# Reshaping a nanobody against an Alicyclobacillus arsenate reductase-related protein

The starting design is a 124-residue nanobody that sets all three CDRs against an acidic patch of helix, strand and loop on an arsenate reductase-related protein from Alicyclobacillus.

Target sequence: MYSLYHLYGYRRCSTCRNAQAFLERLGADVSFHDIVEHPPDVATLHTWLEAVGGDIRSLVNTRGEVYRRRGLKEVAWPVDTWLEEMHRDGKLIRRPVLVTPSERVIVGFDEAAYRDAVAEEQAP

Starting nanobody: QVKLEESGGGSVQTGGSLRLTCAASGRTSRVRVMGWFRQAPGKEREFVSGIRWRNGYTGYADSVKGRFTISRDNAKNTVDLQMNSLKPEDTAIYYCAAKRGYLGLSREEKYQYWGQGTQVTVSS

The two are predicted to dock like this:
């Protein structure tokens, strides 16, 4: 098995499908992980929080129905509460999340960032 | 195979300064993080500081923030730890370490390569 990219998203999300297709066109070997069926555990989410500089709001799906329905714009939850809620409901997690073989974490589909990340992995 | 060699250790009085250097050699092109750990007598080894190669992001243990500065020199393939305002509790063996993944800056178990350590002694 060659170096594997991990793409976390939702199977019915068109952006997530587009991100996977884009990575595959770049030659990446991608394993897709559905965050609604199998929400990431809190330990995994902590590692993503580290990668985004401790900014929990950058991991939150603020444009999603769950966020709006629960009125989460108004809450002041501590970080650990956010992570536990994300584990309970993967729709709260901003998607897609790309984790490269060297553990670079990219939240959201950004074509330029994806190209840069693949190039970094392929560099001698 | 990555080889790490520390230098710059020694004895200094409280309030003094020391600069540690870690030189990396071998197959360093895949090193993503370099960091410093320390182990005081009778204590577990603990994270001191780390730096990510890609974007220069730095992290520090709370006990050294504002007093220690980690930096890198791309031309020399070295990482330095400038230690100012030293206290007796900073007395320890300081280890340089390197890892091939970006995540877990402070997670000792995620580092693959370790130097031999250099002694820092801070007297009253």
């Amino acid at each position: 098995m060659y170096s594997l990219y991990h793409l976390y998203g939702y199977r019915r999300c068109s952006t997530c499908r587009n991100a996977q297709a884009f990575l595959e066109r770049l030659g990446a070997d991608v394993s897709f992980h559905d965050i609604v069926e199998h929400p990431p555990d809190v330990a995994t989410l902590h590692t993503w929080l580290e990668a985004v500089g401790g900014d929990i709001r950058s991991l939150v799906n603020t444009r999603g129905e769950v966020y709006r329905r629960r009125g989460l714009k108004e809450v002041a939850w501590p970080v650990d509460t956010w992570l536990e809620e994300m584990h309970r409901d993967g729709k709260l997690i901003r998607r897609p999340v790309l984790v490269t073989p060297s553990e670079r974490v990219i939240v959201g589909f950004d074509e330029a960032a994806y190209r840069d990340a693949v190039a970094e992995e392929q560099a001698p | 195979q990555v080889k790490l060699e520390e230098s710059g250790g020694g004895s200094v009085q409280t309030g003094g300064s020391l600069r540690l250097t870690c030189a990396a050699s071998g197959r360093t092109s895949r090193v993503r993080v370099m960091g410093w750990f320390r182990q005081a007598p009778g204590k577990e080894r603990e994270f001191v500081s780390g730096i990510r190669w890609r974007n220069g992001y730095t992290g520090y243990a709370d006990s050294v923030k504002g007093r220690f500065t980690i930096s890198r020199d791309n031309a020399k393939n070295t990482v330095d730890l400038q230690m100012n305002s030293l206290k007796p509790e900073d007395t320890a063996i300081y280890y340089c370490a390197a890892k091939r993944g970006y995540l877990g800056l402070s997670r000792e178990e995620k580092y693959q390569y370790w130097g031999q350590g250099t002694q820092v002694t801070v007297s009253s």

Numbering is sequential along each chain, with no antibody scheme applied. The structures and outcomes here are all computed, and none has been checked by a binding measurement.

In CDR3, binder Y102 and L103 lie along the target's S102–V105 stretch, while the backbone of binder G104 and L105 hydrogen-bonds to target E50. Around them, binder R32, R52, R54, K99 and K110 form salt bridges to target carboxylates. Each step modifies the working design, meaning the best one so far, and is judged against it.

## Step 1: W53L and G101R

Together, W53L in CDR2 and G101R in CDR3 are predicted to boost binding, and both enter the working design. Position 53 has no stable target contact before or after. At 101, glycine only grazed target S102 and E103, whereas arginine rests against both and forms a salt bridge with E103. Binder R32 gains a hydrogen bond to the backbone of target E120, although binder R54 and K99 lose their salt bridges. The arginine is a plausible contributor, but the pairing prevents us from assigning credit.

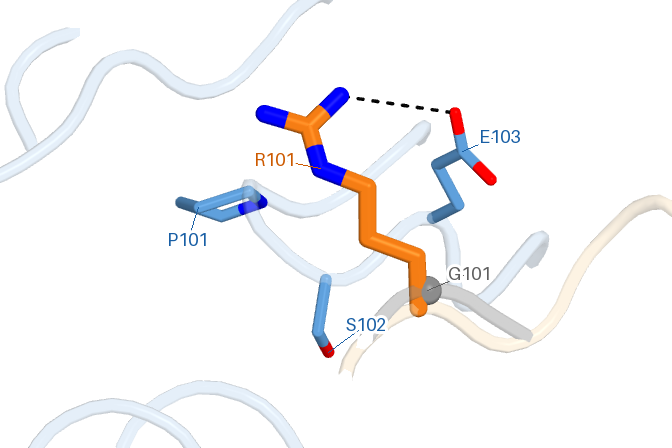
G101R beside target P101, S102 and E103, with the old side chain in gray, the new one in orange and target residues in blue. Dashes in these pictures mark polar contacts in a single prediction; the discussion ignores those that don't recur across predictions.

## Step 2: Y102Q

Y102Q in CDR3 is far inferior by the score and is discarded. The tyrosine packs against target S102, E103, R104 and E120 and hydrogen-bonds to E120. Glutamine keeps only the backbone pairing with S102 and the packing on R104, and binder L105 also loses its bond to target E50. A flexible amide probably cannot replace the broad face of the ring.

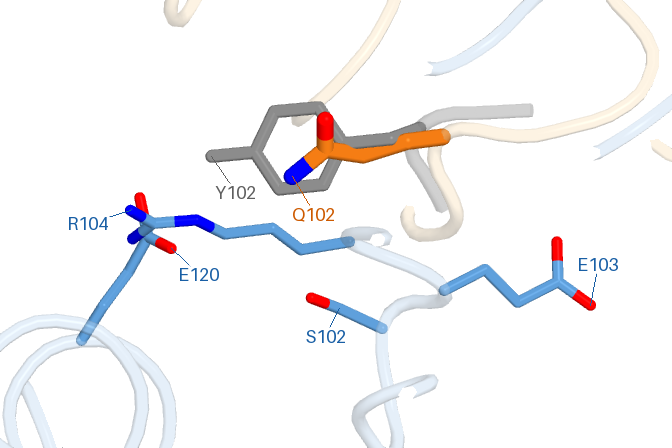
Y102Q with target S102, E103, R104 and E120.

## Step 3: R54K and Y102W

Combining R54K in CDR2 with Y102W is predicted to diminish binding sharply, so neither is kept. Binder R54 had been lying against target R104 despite their like charges, and Y102 touched the same residue. The variant has no reliable docked position, leaving no new contacts to read. Tryptophan may be too bulky here, but the lysine could also be responsible.

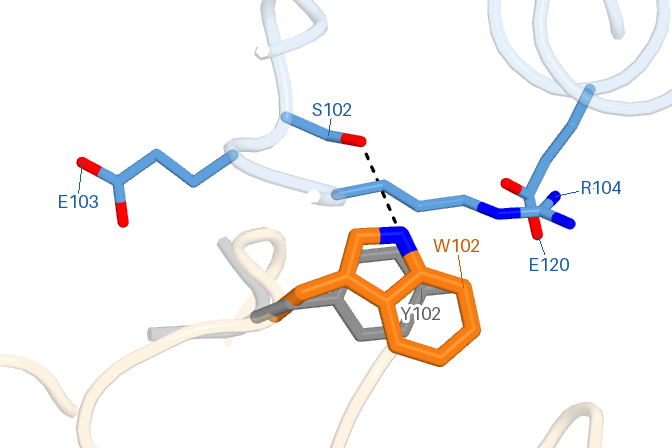
Y102W with target S102, E103, R104 and E120.

## Step 4: G104N

G104N in CDR3 leaves predicted binding about where it was, and the working design keeps glycine. The hydrogen bond to target E50 comes from the binder's backbone, so asparagine preserves it while adding no contact of its own. Binder R32 loses a hydrogen bond to target S102. There appears to be room for a side chain at 104.

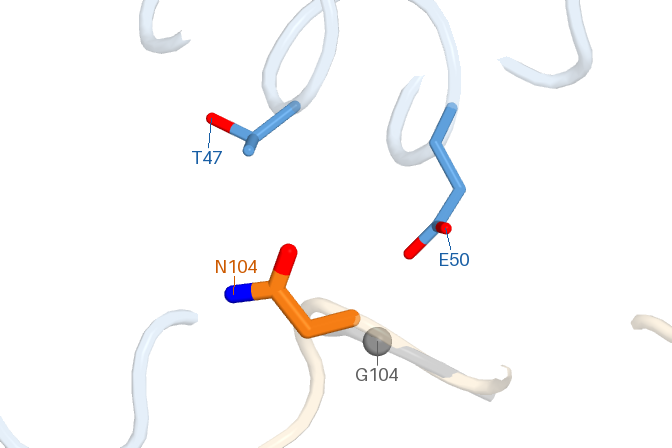
G104N near target T47 and E50.

## Step 5: Y57E and L103R

By the score, the variant with Y57E in CDR2 and L103R in CDR3 is greatly inferior, and it is dropped. Binder Y57 rested on target G53, while glutamate merely brushes G53 and E50. Binder L103 lay among target T47, A51, E103 and V105. Arginine gains a salt bridge to E103 but gives up A51, V105 and the backbone hydrogen bond to E103. Binder R52 and G104 also let go of target E50. Charge seems a poor exchange for this packing, though either substitution could be the cause.

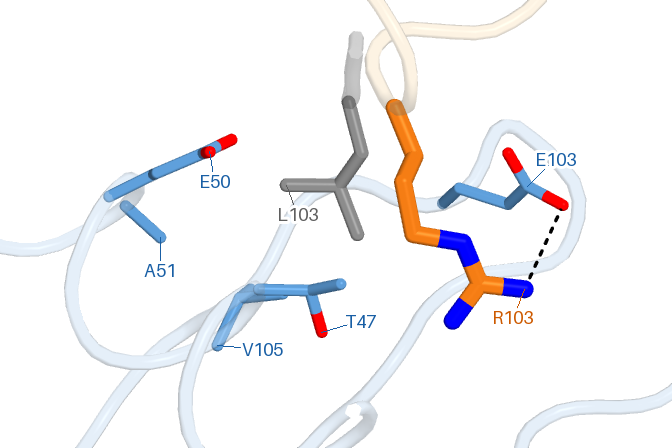
L103R with target T47, E50, A51, E103 and V105.

## Step 6: R101L and Y102F

A steep drop in binding is predicted for R101L with Y102F, and the working design stands. Leucine cannot form the salt bridge that R101 made with target E103, and phenylalanine lacks the hydroxyl suited to bonding with target E120. The model cannot place this variant with confidence, so these are chemical expectations, and their effects cannot be separated.

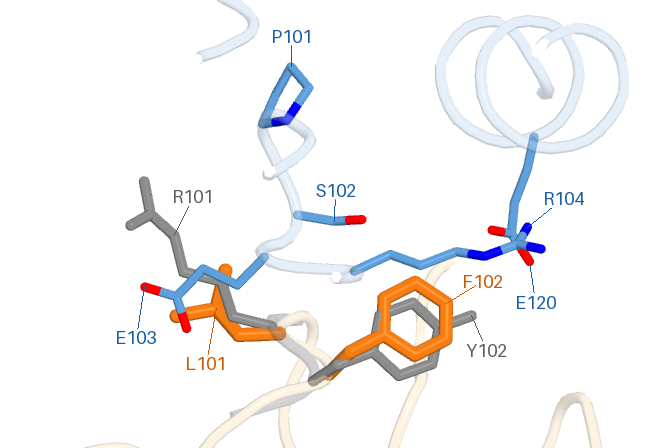
R101L and Y102F with target P101, S102, E103, R104 and E120.

## Step 7: Y102H

Y102H is predicted to diminish binding and is set aside. Histidine retains much of the tyrosine's role: the backbone pairing with target S102, packing on S102, E103 and R104, and a hydrogen bond to E120. It no longer packs on E120, however. Binder R32 also comes away from target S102, and binder R52 loses its bond to the backbone of target E50. The smaller ring probably fills the site less completely.

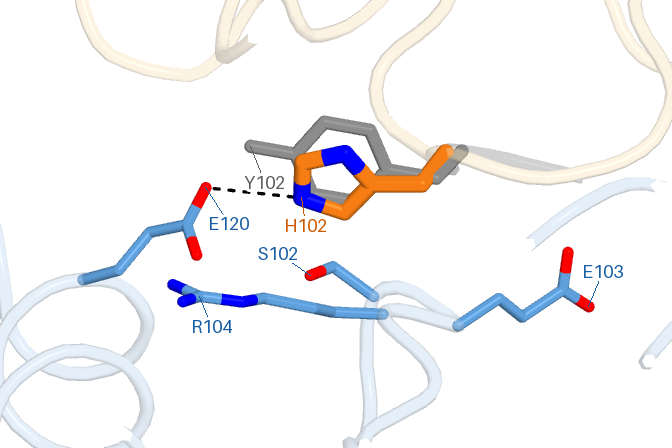
Y102H with target S102, E103, R104 and E120.

## Step 8: R52K and R101K

With R52K in CDR2 and R101K in CDR3, the score is essentially unchanged, and the pair is not adopted. Binder R52 held target E50 through a salt bridge and a hydrogen bond to its backbone, whereas lysine only skims E50 and A51. K101 still lies against target S102 and E103, but without the salt bridge, and binder L103 loses its backbone bond to target E103. These particular polar contacts may matter less than they appear to.

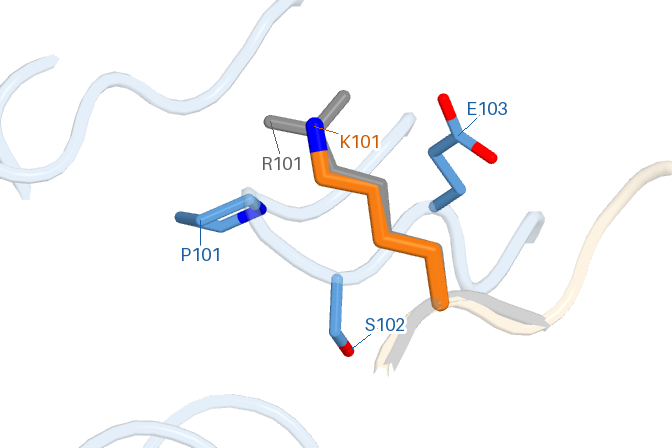
R101K beside target P101, S102 and E103.

## Step 9: N55D

N55D in CDR2 is superior by the score and joins the working design. Neither asparagine nor aspartate holds a contact with the target. Elsewhere, binder R32 loses its hydrogen bond to target S102, and binder R52 loses its salt bridge to target E50. The contacts do not explain the gain, though an effect on the shape of this arginine-rich loop is conceivable.

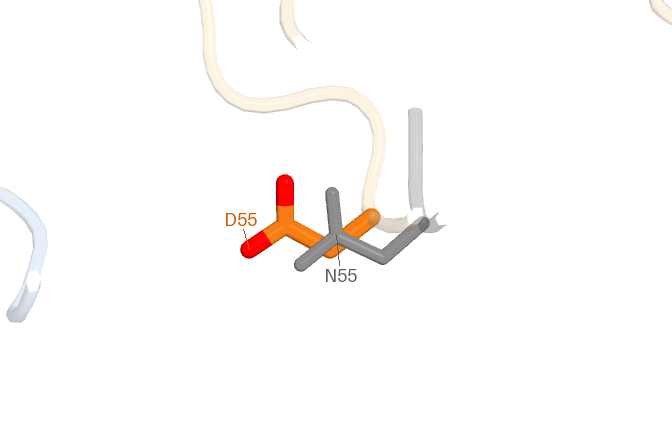
N55D, with no target residue close enough to be drawn.

## Step 10: Y57I

Y57I is expected to diminish binding, so the tyrosine stays. Its ring lay on target G53, where the lack of a side chain leaves the backbone open to a flat partner. The shorter, branched isoleucine makes no lasting contact. Binder R54 regains a salt bridge to target D116, but binder R52 loses its bond to the backbone of target E50. The ring probably helps seat this edge of CDR2.

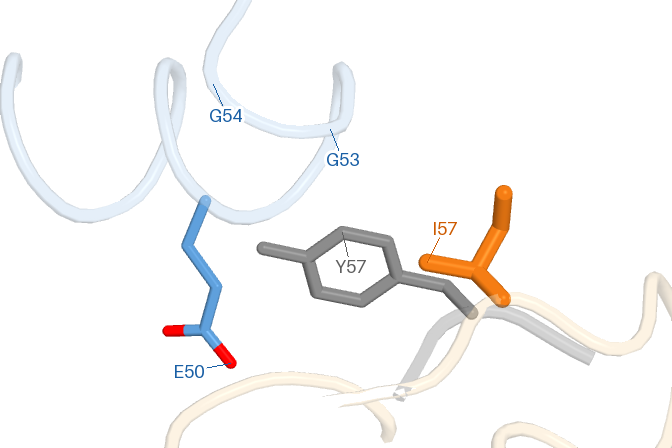
Y57I near target E50, G53 and G54.

## Step 11: L103N

The score rates L103N as inferior, and it is not carried forward. Asparagine touches only target E103, giving up the leucine's packing on T47, A51 and V105 and its backbone bond to E103. Binder R101 picks up a hydrogen bond to the backbone of target P101, which evidently does not compensate. A small polar amide seems poorly matched to this largely nonpolar spot between helix and strand.

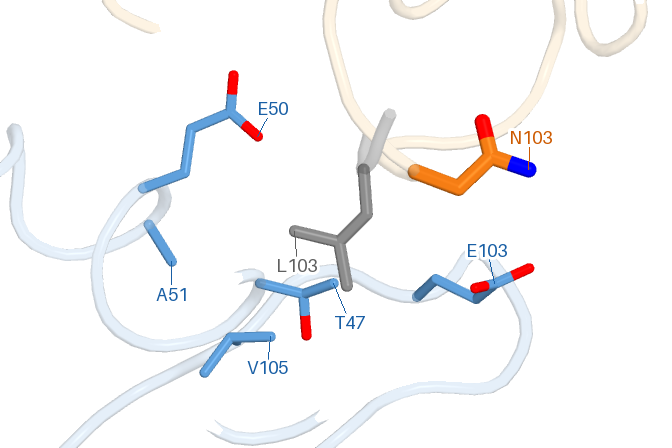
L103N with target T47, E50, A51, E103 and V105.

## Step 12: R101K and G104M

Pairing R101K with G104M is predicted to boost binding, and this variant becomes the working design. As in step 8, lysine keeps the packing on target S102 and E103 and forgoes the salt bridge. Methionine preserves the backbone bond to target E50 and adds packing on T47, which neither glycine nor asparagine supplied. That added nonpolar contact is an attractive explanation, but G104M is never tested alone.

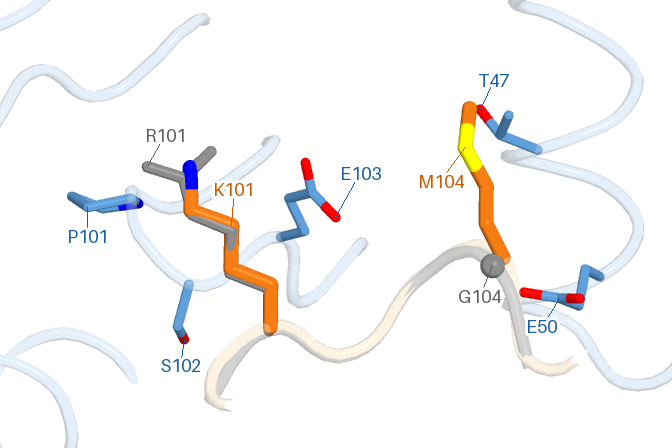
R101K and G104M with target T47, E50, P101, S102 and E103.

## Step 13: Y102R and L105I

Y102R with L105I, both in CDR3, comes out inferior by the score, and both are left behind. Arginine keeps the backbone pairing with target S102, adds another hydrogen bond to it and forms a salt bridge with E120, but it packs only on E103 and R104. I105 loses the backbone bond to target E50. Binder Y57 now leans on that glutamate, while binder L103 slips off target V105. The new polar contacts apparently do not make up for the looser fit.

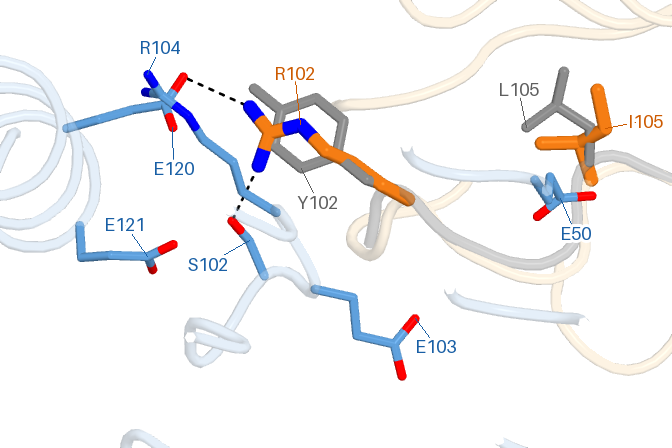
Y102R and L105I with target E50, S102, E103, R104, E120 and E121.

## Step 14: R100Y and L105I

Predicted binding hardly moves with R100Y and L105I in CDR3, so the working design is unchanged. Binder position 100 only grazes target S102 with either side chain. This time I105 keeps the backbone bond to target E50 and also packs against it. Isoleucine thus looks tolerable, which points toward Y102R as the likelier source of the decline in step 13.

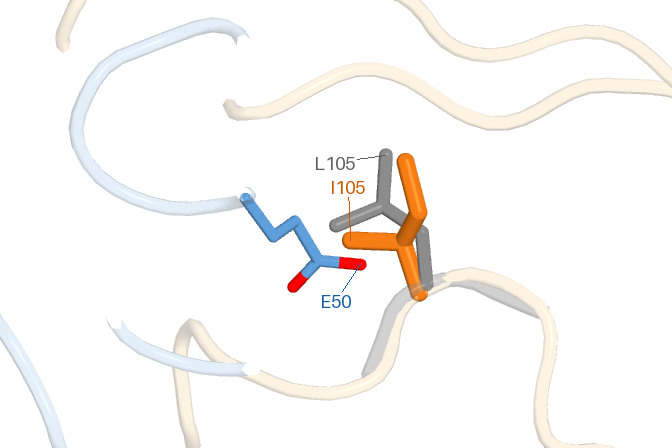
L105I beside target E50.

## Step 15: R32Y and L103F

R32Y in CDR1 together with L103F is predicted to diminish binding severely, and the pair is rejected. Y32 rests on target S102 and E120 much as the arginine did. F103 still touches target T47 and E103, but loses V105 and the backbone bond to E103. Binder R30 gains packing and a salt bridge with target E121. The lost contacts suggest that a rigid ring fits poorly at 103, although removing the charge at 32 may contribute.

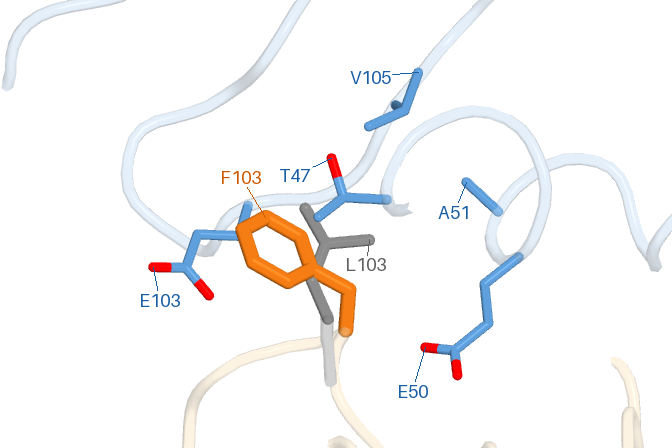
L103F with target T47, E50, A51, E103 and V105.

## Step 16: R52L and L103E

The variant carrying R52L and L103E is far inferior by the score and is not retained. Binder R52 had been hydrogen-bonding to the backbone of target E50 and A51, which a leucine side chain cannot do. Glutamate at binder position 103 would put a negative charge in a largely nonpolar site, close to the target's own E50 and E103. No dependable complex emerges, so both explanations remain inferences.

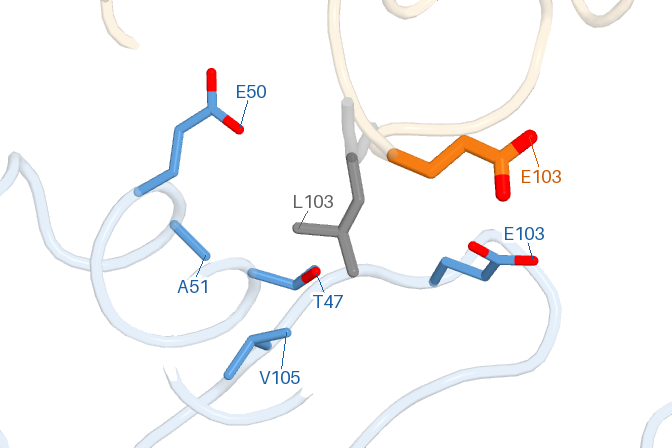
L103E with target T47, E50, A51, E103 and V105.

## The final design: W53L, N55D, G101K and G104M

The best design overall is the one from step 12. It is far superior to the start by the score, and its interface is modelled with confidence.

Final nanobody: QVKLEESGGGSVQTGGSLRLTCAASGRTSRVRVMGWFRQAPGKEREFVSGIRLRDGYTGYADSVKGRFTISRDNAKNTVDLQMNSLKPEDTAIYYCAAKRKYLMLSREEKYQYWGQGTQVTVSS

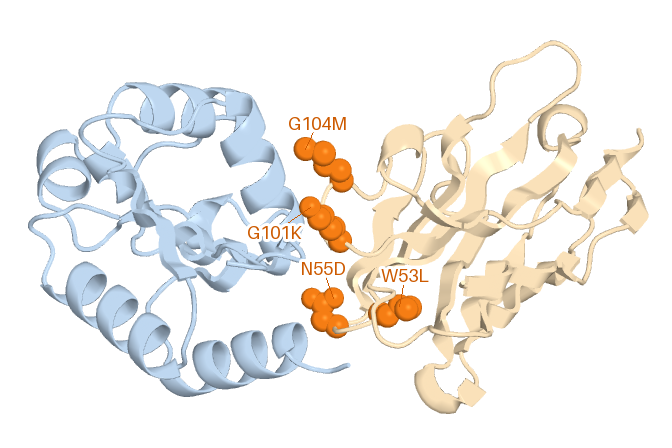
The final complex, with the target in pale blue, the binder in pale orange and the side chains that differ from the start as orange spheres.

## What this target wants from a binder

The predictions favor a CDR3 that fits closely and bonds through its backbone to target S102, E103 and E50. At binder position 102 they favor tyrosine, which combines broad packing with a hydrogen bond to target E120. At 103 they favor leucine, lying against target T47, E103 and V105. Every variant that replaces either residue fares worse, although many carry a second substitution.

On either side, the favored combination is a long basic residue at binder 101, lying on target S102 and E103, and methionine at 104, reaching target T47. Binder 105 appears to accept leucine or isoleucine. In CDR2, the predictions favor the ring of Y57 on target G53 and, for reasons the contacts do not reveal, aspartate at 55. Binder R30, R32, R52 and R54 line the rim of the final interface, but none is tested alone.

The main thing to avoid is trading packing for charge. The target is acidic, yet new salt bridges from binder 102 or 103 come with weaker predicted binding, and each accepted step loses at least one salt bridge.